The starting design was a 122-residue nanobody against a cyanovirin-N domain-containing protein from Rhizoctonia solani. All structures and binding effects described here were computed, not measured.

Target sequence: MRFTTIVTLSFITAAFGAPFAKRQEQLNGNVLFCTERDFAGVCARTPPTDGGCKGLNDIFNRNISSFQIEPEGAFVCVLWSDANCQGSNPGGWIRASIADLSVINFENTASSYQCKSA

Starting nanobody: DVQLVESGGGLVQPGGSLRLSCAASGRTSSIYTMGWFRQAPGKEREFIGAISSDETILYYALSEKGRFTISRDNSKNTLYLQMNSLRPEDTAVYYCAASDTSSWPPSSAHYWGQGTLVTVSS

Predicted structure:
Amino acid sequence: MRFTTIVTLSFITAAFGAPFAKRQEQLNGNVLFCTERDFAGVCARTPPTDGGCKGLNDIFNRNISSFQIEPEGAFVCVLWSDANCQGSNPGGWIRASIADLSVINFENTASSYQCKSA
Amino acid sequence: DVQLVESGGGLVQPGGSLRLSCAASGRTSSIYTMGWFRQAPGKEREFIGAISSDETILYYALSEKGRFTISRDNSKNTLYLQMNSLRPEDTAVYYCAASDTSSWPPSSAHYWGQGTLVTVSS
Repeated sequence: MRFTTIVTLSFITAAFGAPFAKRQEQLNGNVLFCTERDFAGVCARTPPTDGGCKGLNDIFNRNISSFQIEPEGAFVCVLWSDANCQGSNPGGWIRASIADLSVINFENTASSYQCKSA
Repeated sequence: DVQLVESGGGLVQPGGSLRLSCAASGRTSSIYTMGWFRQAPGKEREFIGAISSDETILYYALSEKGRFTISRDNSKNTLYLQMNSLRPEDTAVYYCAASDTSSWPPSSAHYWGQGTLVTVSS
């Protein structure tokens, strides 16, 4: 169980410094990204983790044209050209919506993203 | 392996509603994503939407926004498609699909059901 409004169970391990909840905290709100401009095409909506790098899968890998934080200002995110939050990030920390990623020369370019509390 | 069996299809009048179910059995703990596709006669298979096993990621095709709702009950290993405001163009065979990899939507789904026919006509 992961990342719902219902808290997923942390691993509880006896002994020392148990390898419990290693997962990063889920941020309040969602990212929305879509394969076409203006939030068209196929979309995914998901709450990000705080500081965690997320890869875009086959359908979205180097294939998103719009990106949004819901609600606006809930957190900030950066889009990365390469997997594992590496490479270029010309949009910097995004705080709202970009209906057309070509305006920052990043349409069909992102392979990963990460978000953090503002 | 994983077996997927759809149910709930049938004949419905325009404006009506149906709930489709897809029961998964076998090695269901390996499923990462489950989703729905449909194929009308003479048309290419069309993606409807999918949901991750932890229910944190919802995928959808924009054309279905607002009329179709995907949910899953992990205690029953069952995926649902609630279809409202049905139109004659929604007539199709509806397929359940699943992926046992982290890829999603299941563009290369490994498991497919046999499909359930939905007919929308007066």

Residues are numbered sequentially along each chain, not by an antibody scheme. The binder's CDR2 and adjoining framework lay along a target strand, with Leu58, Tyr60 and Leu62 pairing backbone to backbone with target Arg45, Cys43 and Gly41, respectively. Binder Tyr59 rested against target Ala44 and Phe60, while CDR3 met the target loop at Asn57, Asp58 and Ile59. Each round edited the template, meaning the best design so far.

## Round 1

T56E/I57T changed two CDR2 residues: Thr56 had made a backbone hydrogen bond to target Thr46, and Ile57 had leaned on the same residue. The mutant was predicted to bind more avidly than the starting design and became the template.

Glu56 hydrogen-bonded to target Gln26 and lay against Pro47, while binder Thr57 both touched and hydrogen-bonded to target Thr46. These polar pairings may have outweighed the loss of binder Leu62's contacts with target Ala40 and Gly41.

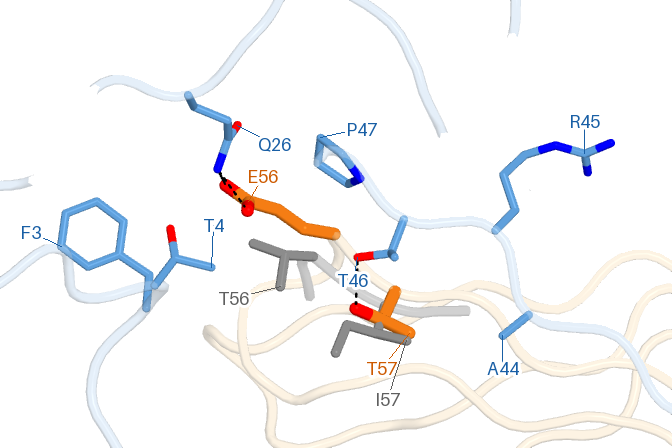
T56E/I57T near target Gln26, Thr46 and Pro47, with old side chains gray, new ones orange and target residues blue. The close-ups each come from a single predicted structure, whose polar contacts are dashed; the text follows the consensus of the predictions, so the two can differ.

## Round 2

W104Q replaced a CDR3 tryptophan that made a backbone hydrogen bond to target Asp58. In this variant the modelled interaction was strengthened, and the edit was kept. Gln104 only grazed Asp58, so the contacts did not explain the gain.

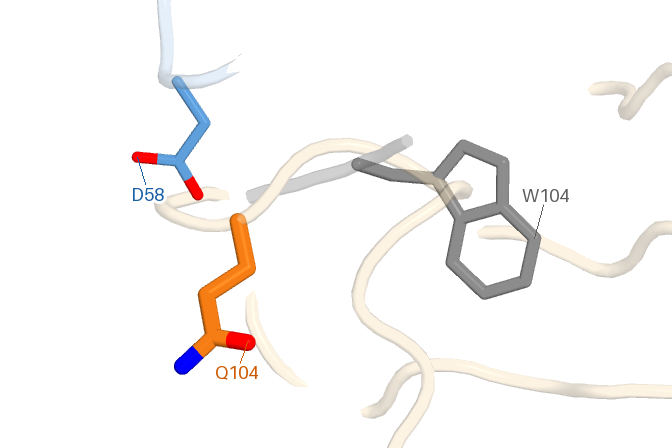
W104Q beside target Asp58.

## Round 3

Y59E/S107R put charges in place of Tyr59, which contacted target Ala44 and Phe60, and Ser107, which brushed target Ile59. The predicted result was a large loss of binding, and the template stood. The variant could not be placed reliably on the target; either charge might have suited its nonpolar surroundings poorly.

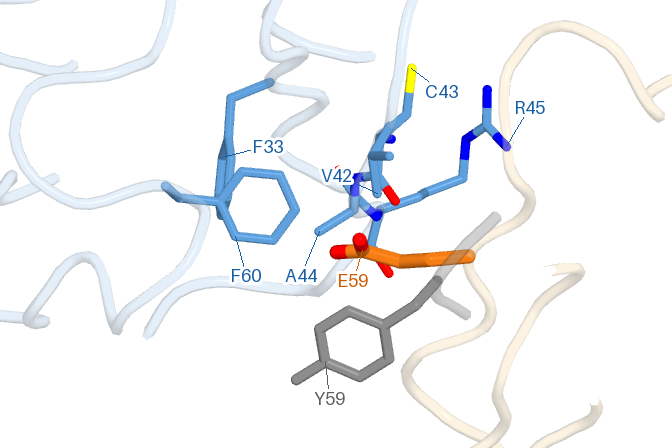
Y59E with target Ala44, Arg45 and Phe60.

## Round 4

P105N/S107L/A109P altered CDR3, where Pro105 lightly touched target Asp58 and Ile59, Ser107 skimmed Ile59, and Ala109 had no lasting contact. With these edits in place, the target was engaged better in the model, and all three were carried forward.

Asn105 and Leu107 both settled against target Ile59, while binder Pro109 made no steady contact. Fuller cover of that hydrophobic side chain plausibly helped, though this round isolated no single edit.

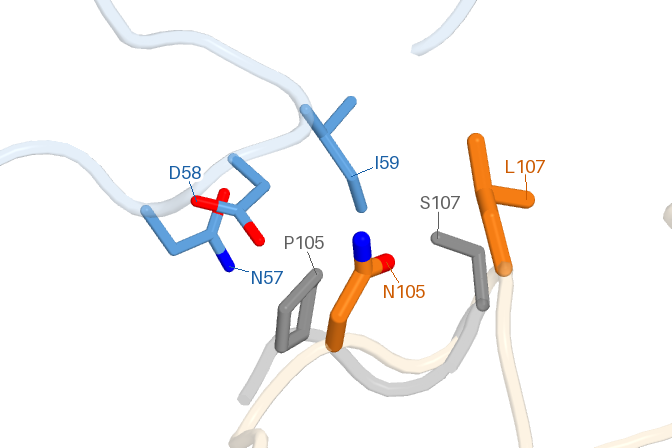
P105N/S107L with target Asn57, Asp58 and Ile59.

## Round 5

Y32F removed the hydroxyl from a CDR1 tyrosine with no persistent target contact. Of template and variant, neither was the better predicted binder, so the edit was dropped. The pose shifted, but Phe32 also lacked a steady partner, which probably explained the indifference.

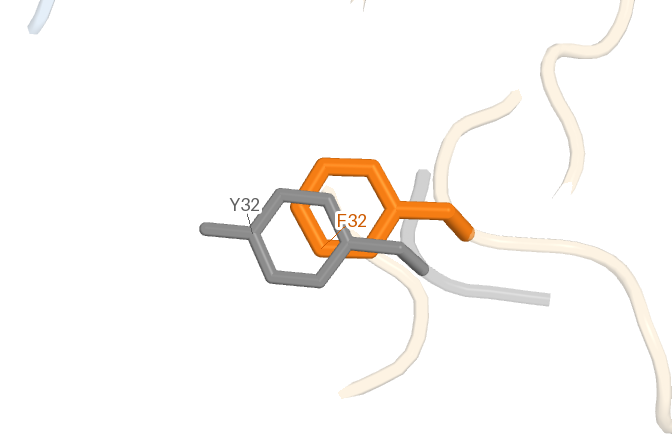
Y32F, with no target residue near enough to draw.

## Round 6

D54E/Y59G lengthened Asp54, which had no stable contact, and removed the ring that met target Ala44 and Phe60. By computation, the pair was a heavy loss for binding and was discarded. No dependable pose emerged. Lost ring packing seemed the likelier cause, although the edits were not separated.

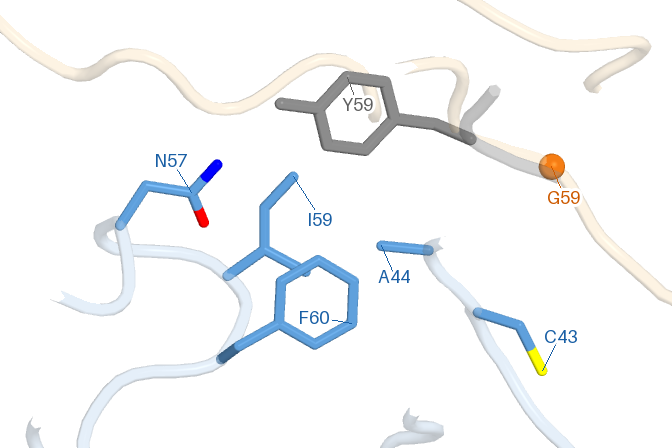
Y59G with target Ala44, Ile59 and Phe60.

## Round 7

E56R/Y59P reversed the charge of Glu56, the partner of target Gln26 and Pro47, and replaced Tyr59 over target Ala44 and Phe60. The mutant was expected to bind far less avidly than the template, which was retained. Its placement was uncertain. Besides removing the aromatic ring, proline may have distorted the backbone that paired with the target strand.

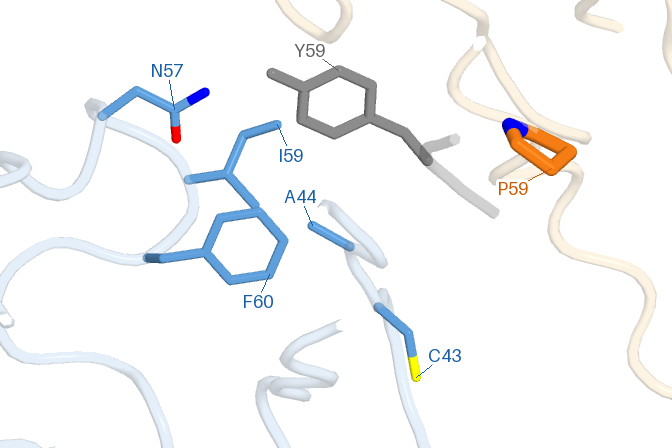
Y59P with target Cys43, Ala44 and Phe60.

## Round 8

E56D/Y59R shortened the acid that reached target Gln26 and Pro47, and exchanged the tyrosine on target Ala44 and Phe60 for arginine. The computed interaction was greatly weakened, and the variant was set aside.

In a shifted pose, Asp56 formed a salt bridge with target Lys54 and a backbone hydrogen bond to Thr46. Binder Arg59 took over Leu58's backbone pairing with target Arg45, and binder Tyr60 gained target Phe60, but Thr57 lost its hold on target Thr46. The new contacts apparently could not compensate for the disturbed strand pairing and missing ring.

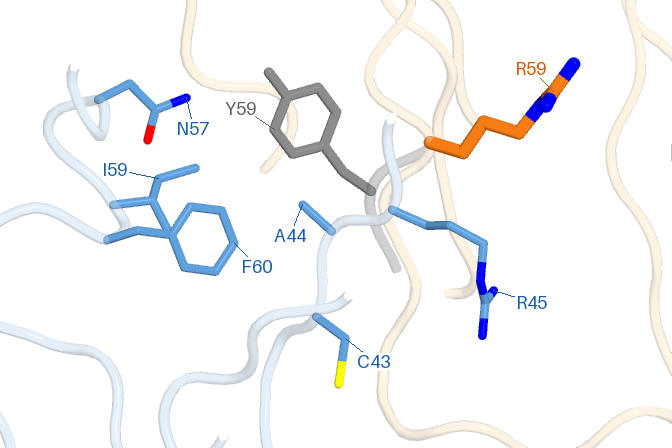
Y59R with target Ala44, Arg45 and Phe60.

## Round 9

T57I/N105S restored isoleucine where Thr57 hydrogen-bonded to target Thr46, and shortened Asn105, which lay on target Ile59. The predicted result was a steep loss of binding, so neither edit was kept.

The binder shifted: Ile57 only grazed target Ala44 through Thr46, Ser105 scarcely reached target Ile59, and Glu56 left target Pro47. Losing either the threonine hydroxyl or the asparagine's packing could have been responsible.

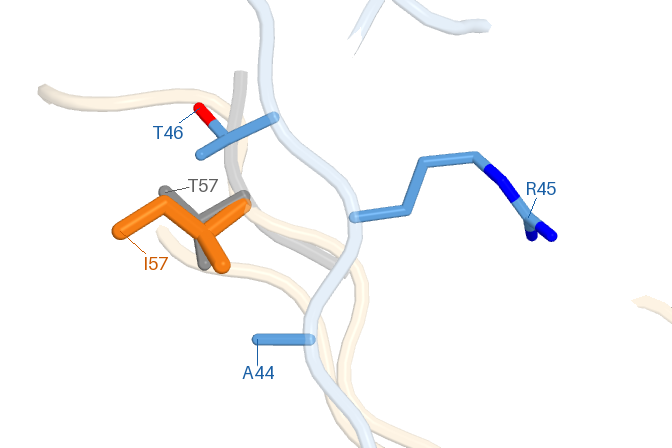
T57I with target Ala44, Arg45 and Thr46.

## Round 10

Y59D alone replaced the ring lying on target Ala44 and Phe60. With aspartate in place, the target was engaged far worse in the model, and the template stayed. No reliable pose was found. This loss belonged to position 59 itself, suggesting that a short, charged side chain could not replace an aromatic one on this nonpolar patch.

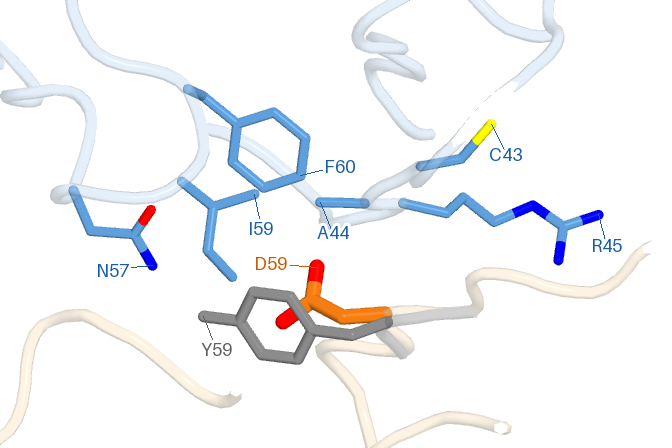
Y59D with target Ala44, Asn57 and Phe60.

## Round 11

L107G removed a CDR3 side chain that rested on target Ile59. Of the two designs, the template was by far the better predicted binder and was retained. The pose moved, Gly107 hardly met Ile59, and binder Asn105 lost its packing there too. Leucine probably supplied hydrophobic contact, and glycine may also have loosened the loop.

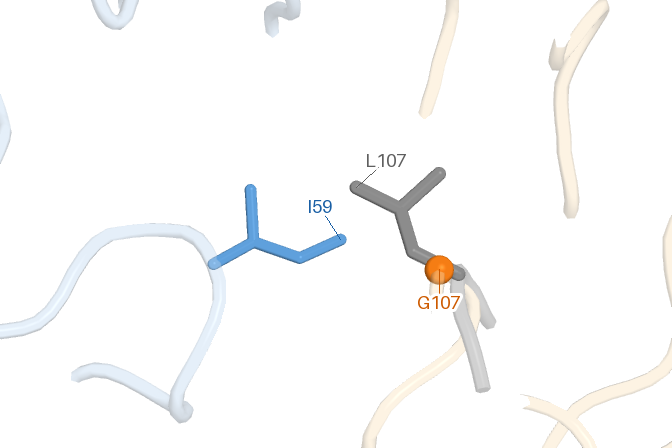
L107G beside target Ile59.

## Round 12

E56V replaced the glutamate that hydrogen-bonded to target Gln26 and touched Pro47. By computation it was a non-event for binding, and it was not adopted. Val56 kept the Pro47 contact without the hydrogen bond, suggesting that this bond was dispensable.

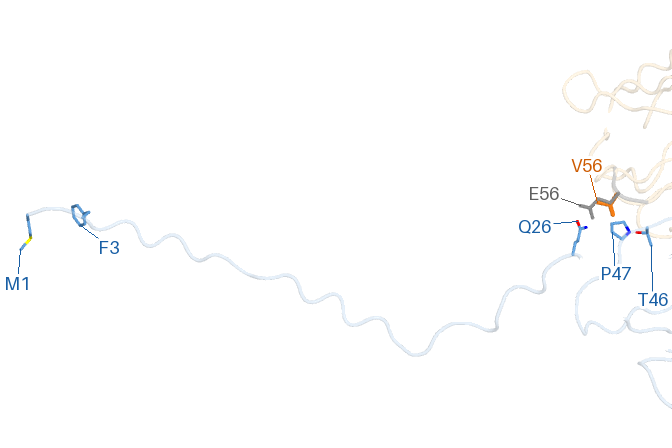
E56V with target Gln26, Thr46 and Pro47.

## Round 13

E56Y/Y59W/P106S changed Glu56 (on target Gln26 and Pro47), Tyr59 (on target Ala44 and Phe60) and Pro106 (on target Ile59). The mutant was predicted to bind much less avidly and was dropped. It had no well-defined pose. Tryptophan may have been too bulky, or serine may have cost CDR3 packing and rigidity.

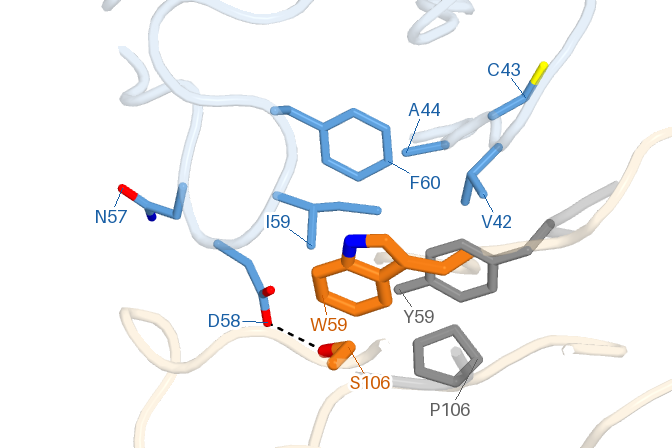
Y59W/P106S with target Ala44, Ile59 and Phe60.

## Round 14

N105I made a CDR3 residue lying against target Ile59 hydrophobic. In this variant the modelled interaction was weakened, so asparagine stayed. Ile105 lost the Ile59 contact and merely brushed target Asp58. Its branched shape may have fitted the loop poorly despite the nonpolar partner nearby.

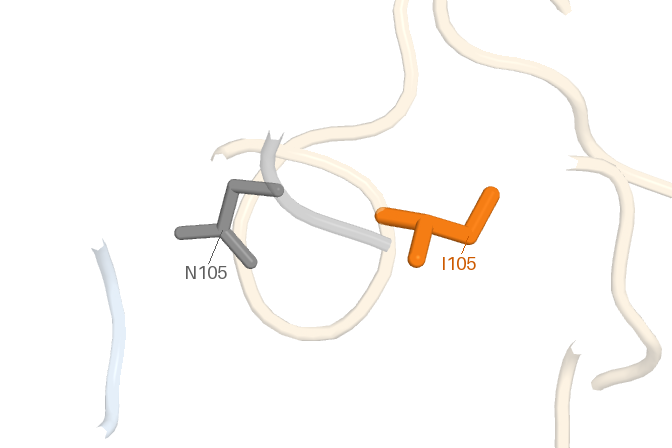
N105I, with no target residue close enough to show.

## Round 15

E56Y/L58K/N105T altered Glu56 (on target Gln26 and Pro47), Leu58 (backbone-paired with target Arg45) and Asn105 (on target Ile59). The expected result was a large loss of binding, and the template was unchanged.

Tyr56 lay against Gln26 and Pro47, and Lys58 kept the backbone pairing, but Thr105 switched to touching and hydrogen-bonding target Asp58. Leaving Ile59, or placing lysine near the positive Arg45, might have accounted for the loss.

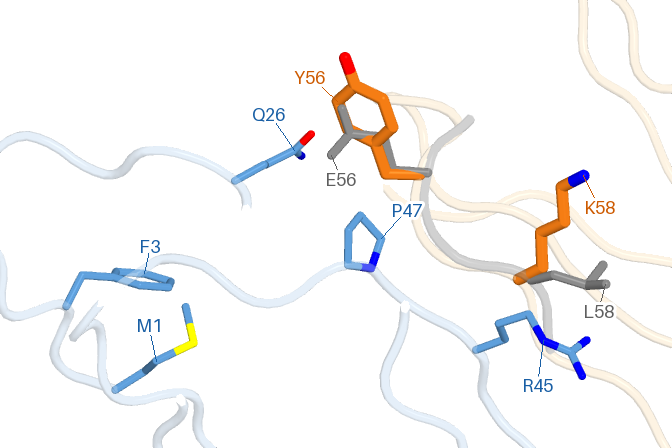
E56Y/L58K with target Gln26, Arg45 and Pro47.

## Round 16

E55G/H110D changed Glu55 in CDR2 and His110 in CDR3, neither in steady contact with the target. With both in place, the target was predicted to be better engaged, and the variant became the template. Neither new residue made a lasting contact, so the contacts left the gain unexplained; altered loop conformation was one possibility.

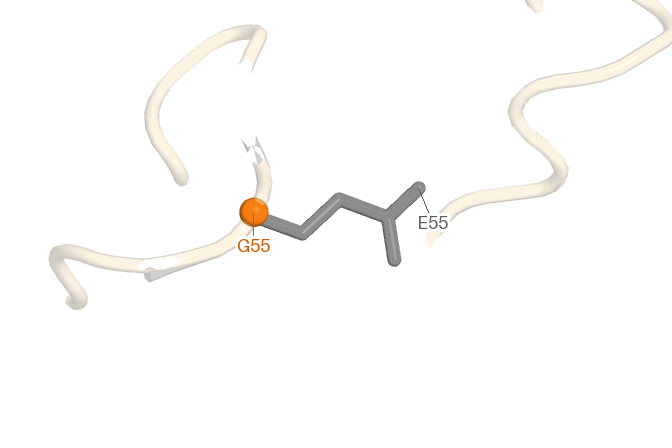
E55G, with no target residue within drawing range.

## Round 17

Y59R/Q104S/P106R replaced Tyr59 (on target Ala44 and Phe60), Gln104 (now grazing target Asn57) and Pro106 (on target Ile59). Of the two designs, the template was much the better computed binder and was kept. The variant found no trustworthy pose, perhaps because two nonpolar contacts had been handed to charged arginines.

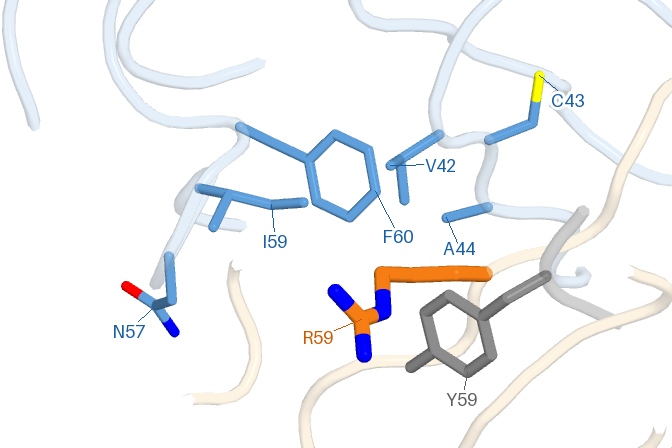
Y59R with target Ala44, Ile59 and Phe60.

## Round 18

E56Y/Y59F replaced the glutamate beside target Gln26 and Pro47, and removed the hydroxyl from the ring on target Ala44 and Phe60. In the prediction, the pair made little difference to binding and was not carried forward. Both new rings lay against their predecessors' partners, suggesting that position 59 depended on its six-membered ring more than its hydroxyl.

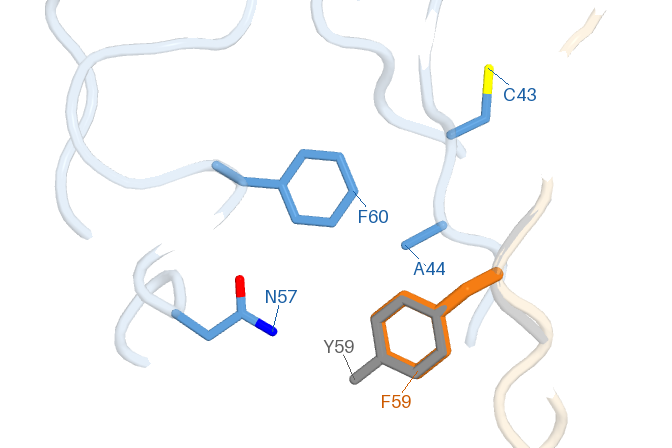
Y59F with target Ala44, Asn57 and Phe60.

## Round 19

T57V/Y59R/L107F changed Thr57 (hydrogen-bonded to target Thr46), Tyr59 (on target Ala44 and Phe60) and Leu107 (on target Ile59). The mutant was expected to bind far less avidly and was discarded. Its pose was unresolved. Arg59 was a likely contributor, although the lost hydroxyl at 57 and added bulk at 107 could also have mattered.

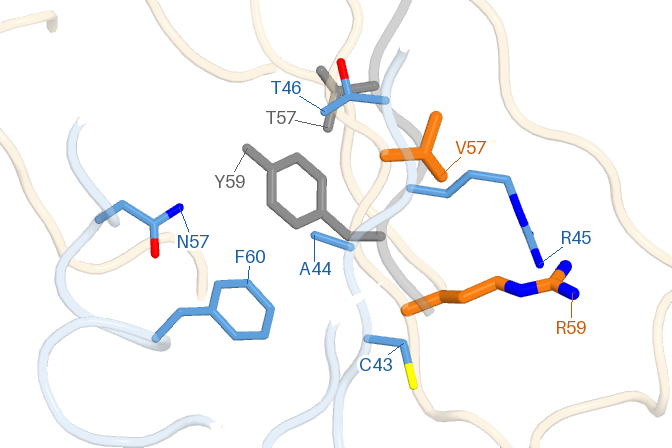
T57V/Y59R with target Ala44, Thr46 and Phe60.

## The final design

The best design came from round 16 and carried E55G/T56E/I57T/W104Q/P105N/S107L/A109P/H110D. It was predicted to bind far better than the start, through a confidently modelled interface that again included binder Leu62.

Final sequence: DVQLVESGGGLVQPGGSLRLSCAASGRTSSIYTMGWFRQAPGKEREFIGAISSDGETLYYALSEKGRFTISRDNSKNTLYLQMNSLRPEDTAVYYCAASDTSSQNPLSPDYWGQGTLVTVSS

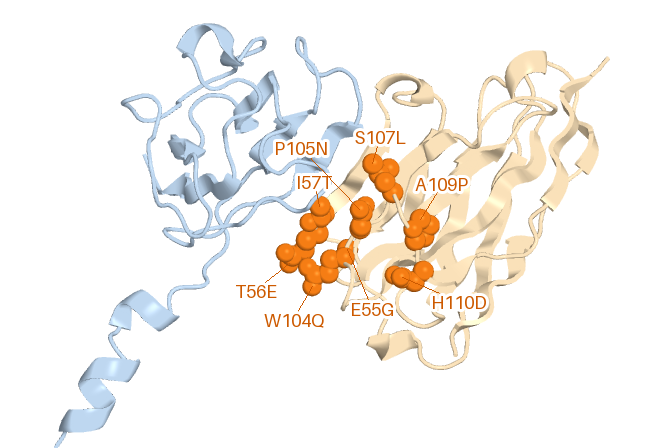
The final complex, with the target pale blue, the binder pale orange and side chains that differ from the start as orange spheres.

The predictions favored a binder whose backbone at 58, 60 and 62 paired with target Arg45, Cys43 and Gly41, with tyrosine or phenylalanine at 59 covering target Ala44 and Phe60. They favored threonine at binder position 57 against target Thr46, whereas position 56 accepted glutamate, valine or tyrosine against target Pro47. In CDR3, Pro106 and Leu107 supplied nonpolar cover for target Ile59, and asparagine was preferred at 105, although it was not among the final contacts. The clearest things to avoid were aspartate at 59, glycine at 107 and, less severely, isoleucine at 105. Other charges, glycine, proline or tryptophan at 59, and replacements of Thr57 or Pro106, were also disfavored, though tested only alongside other edits.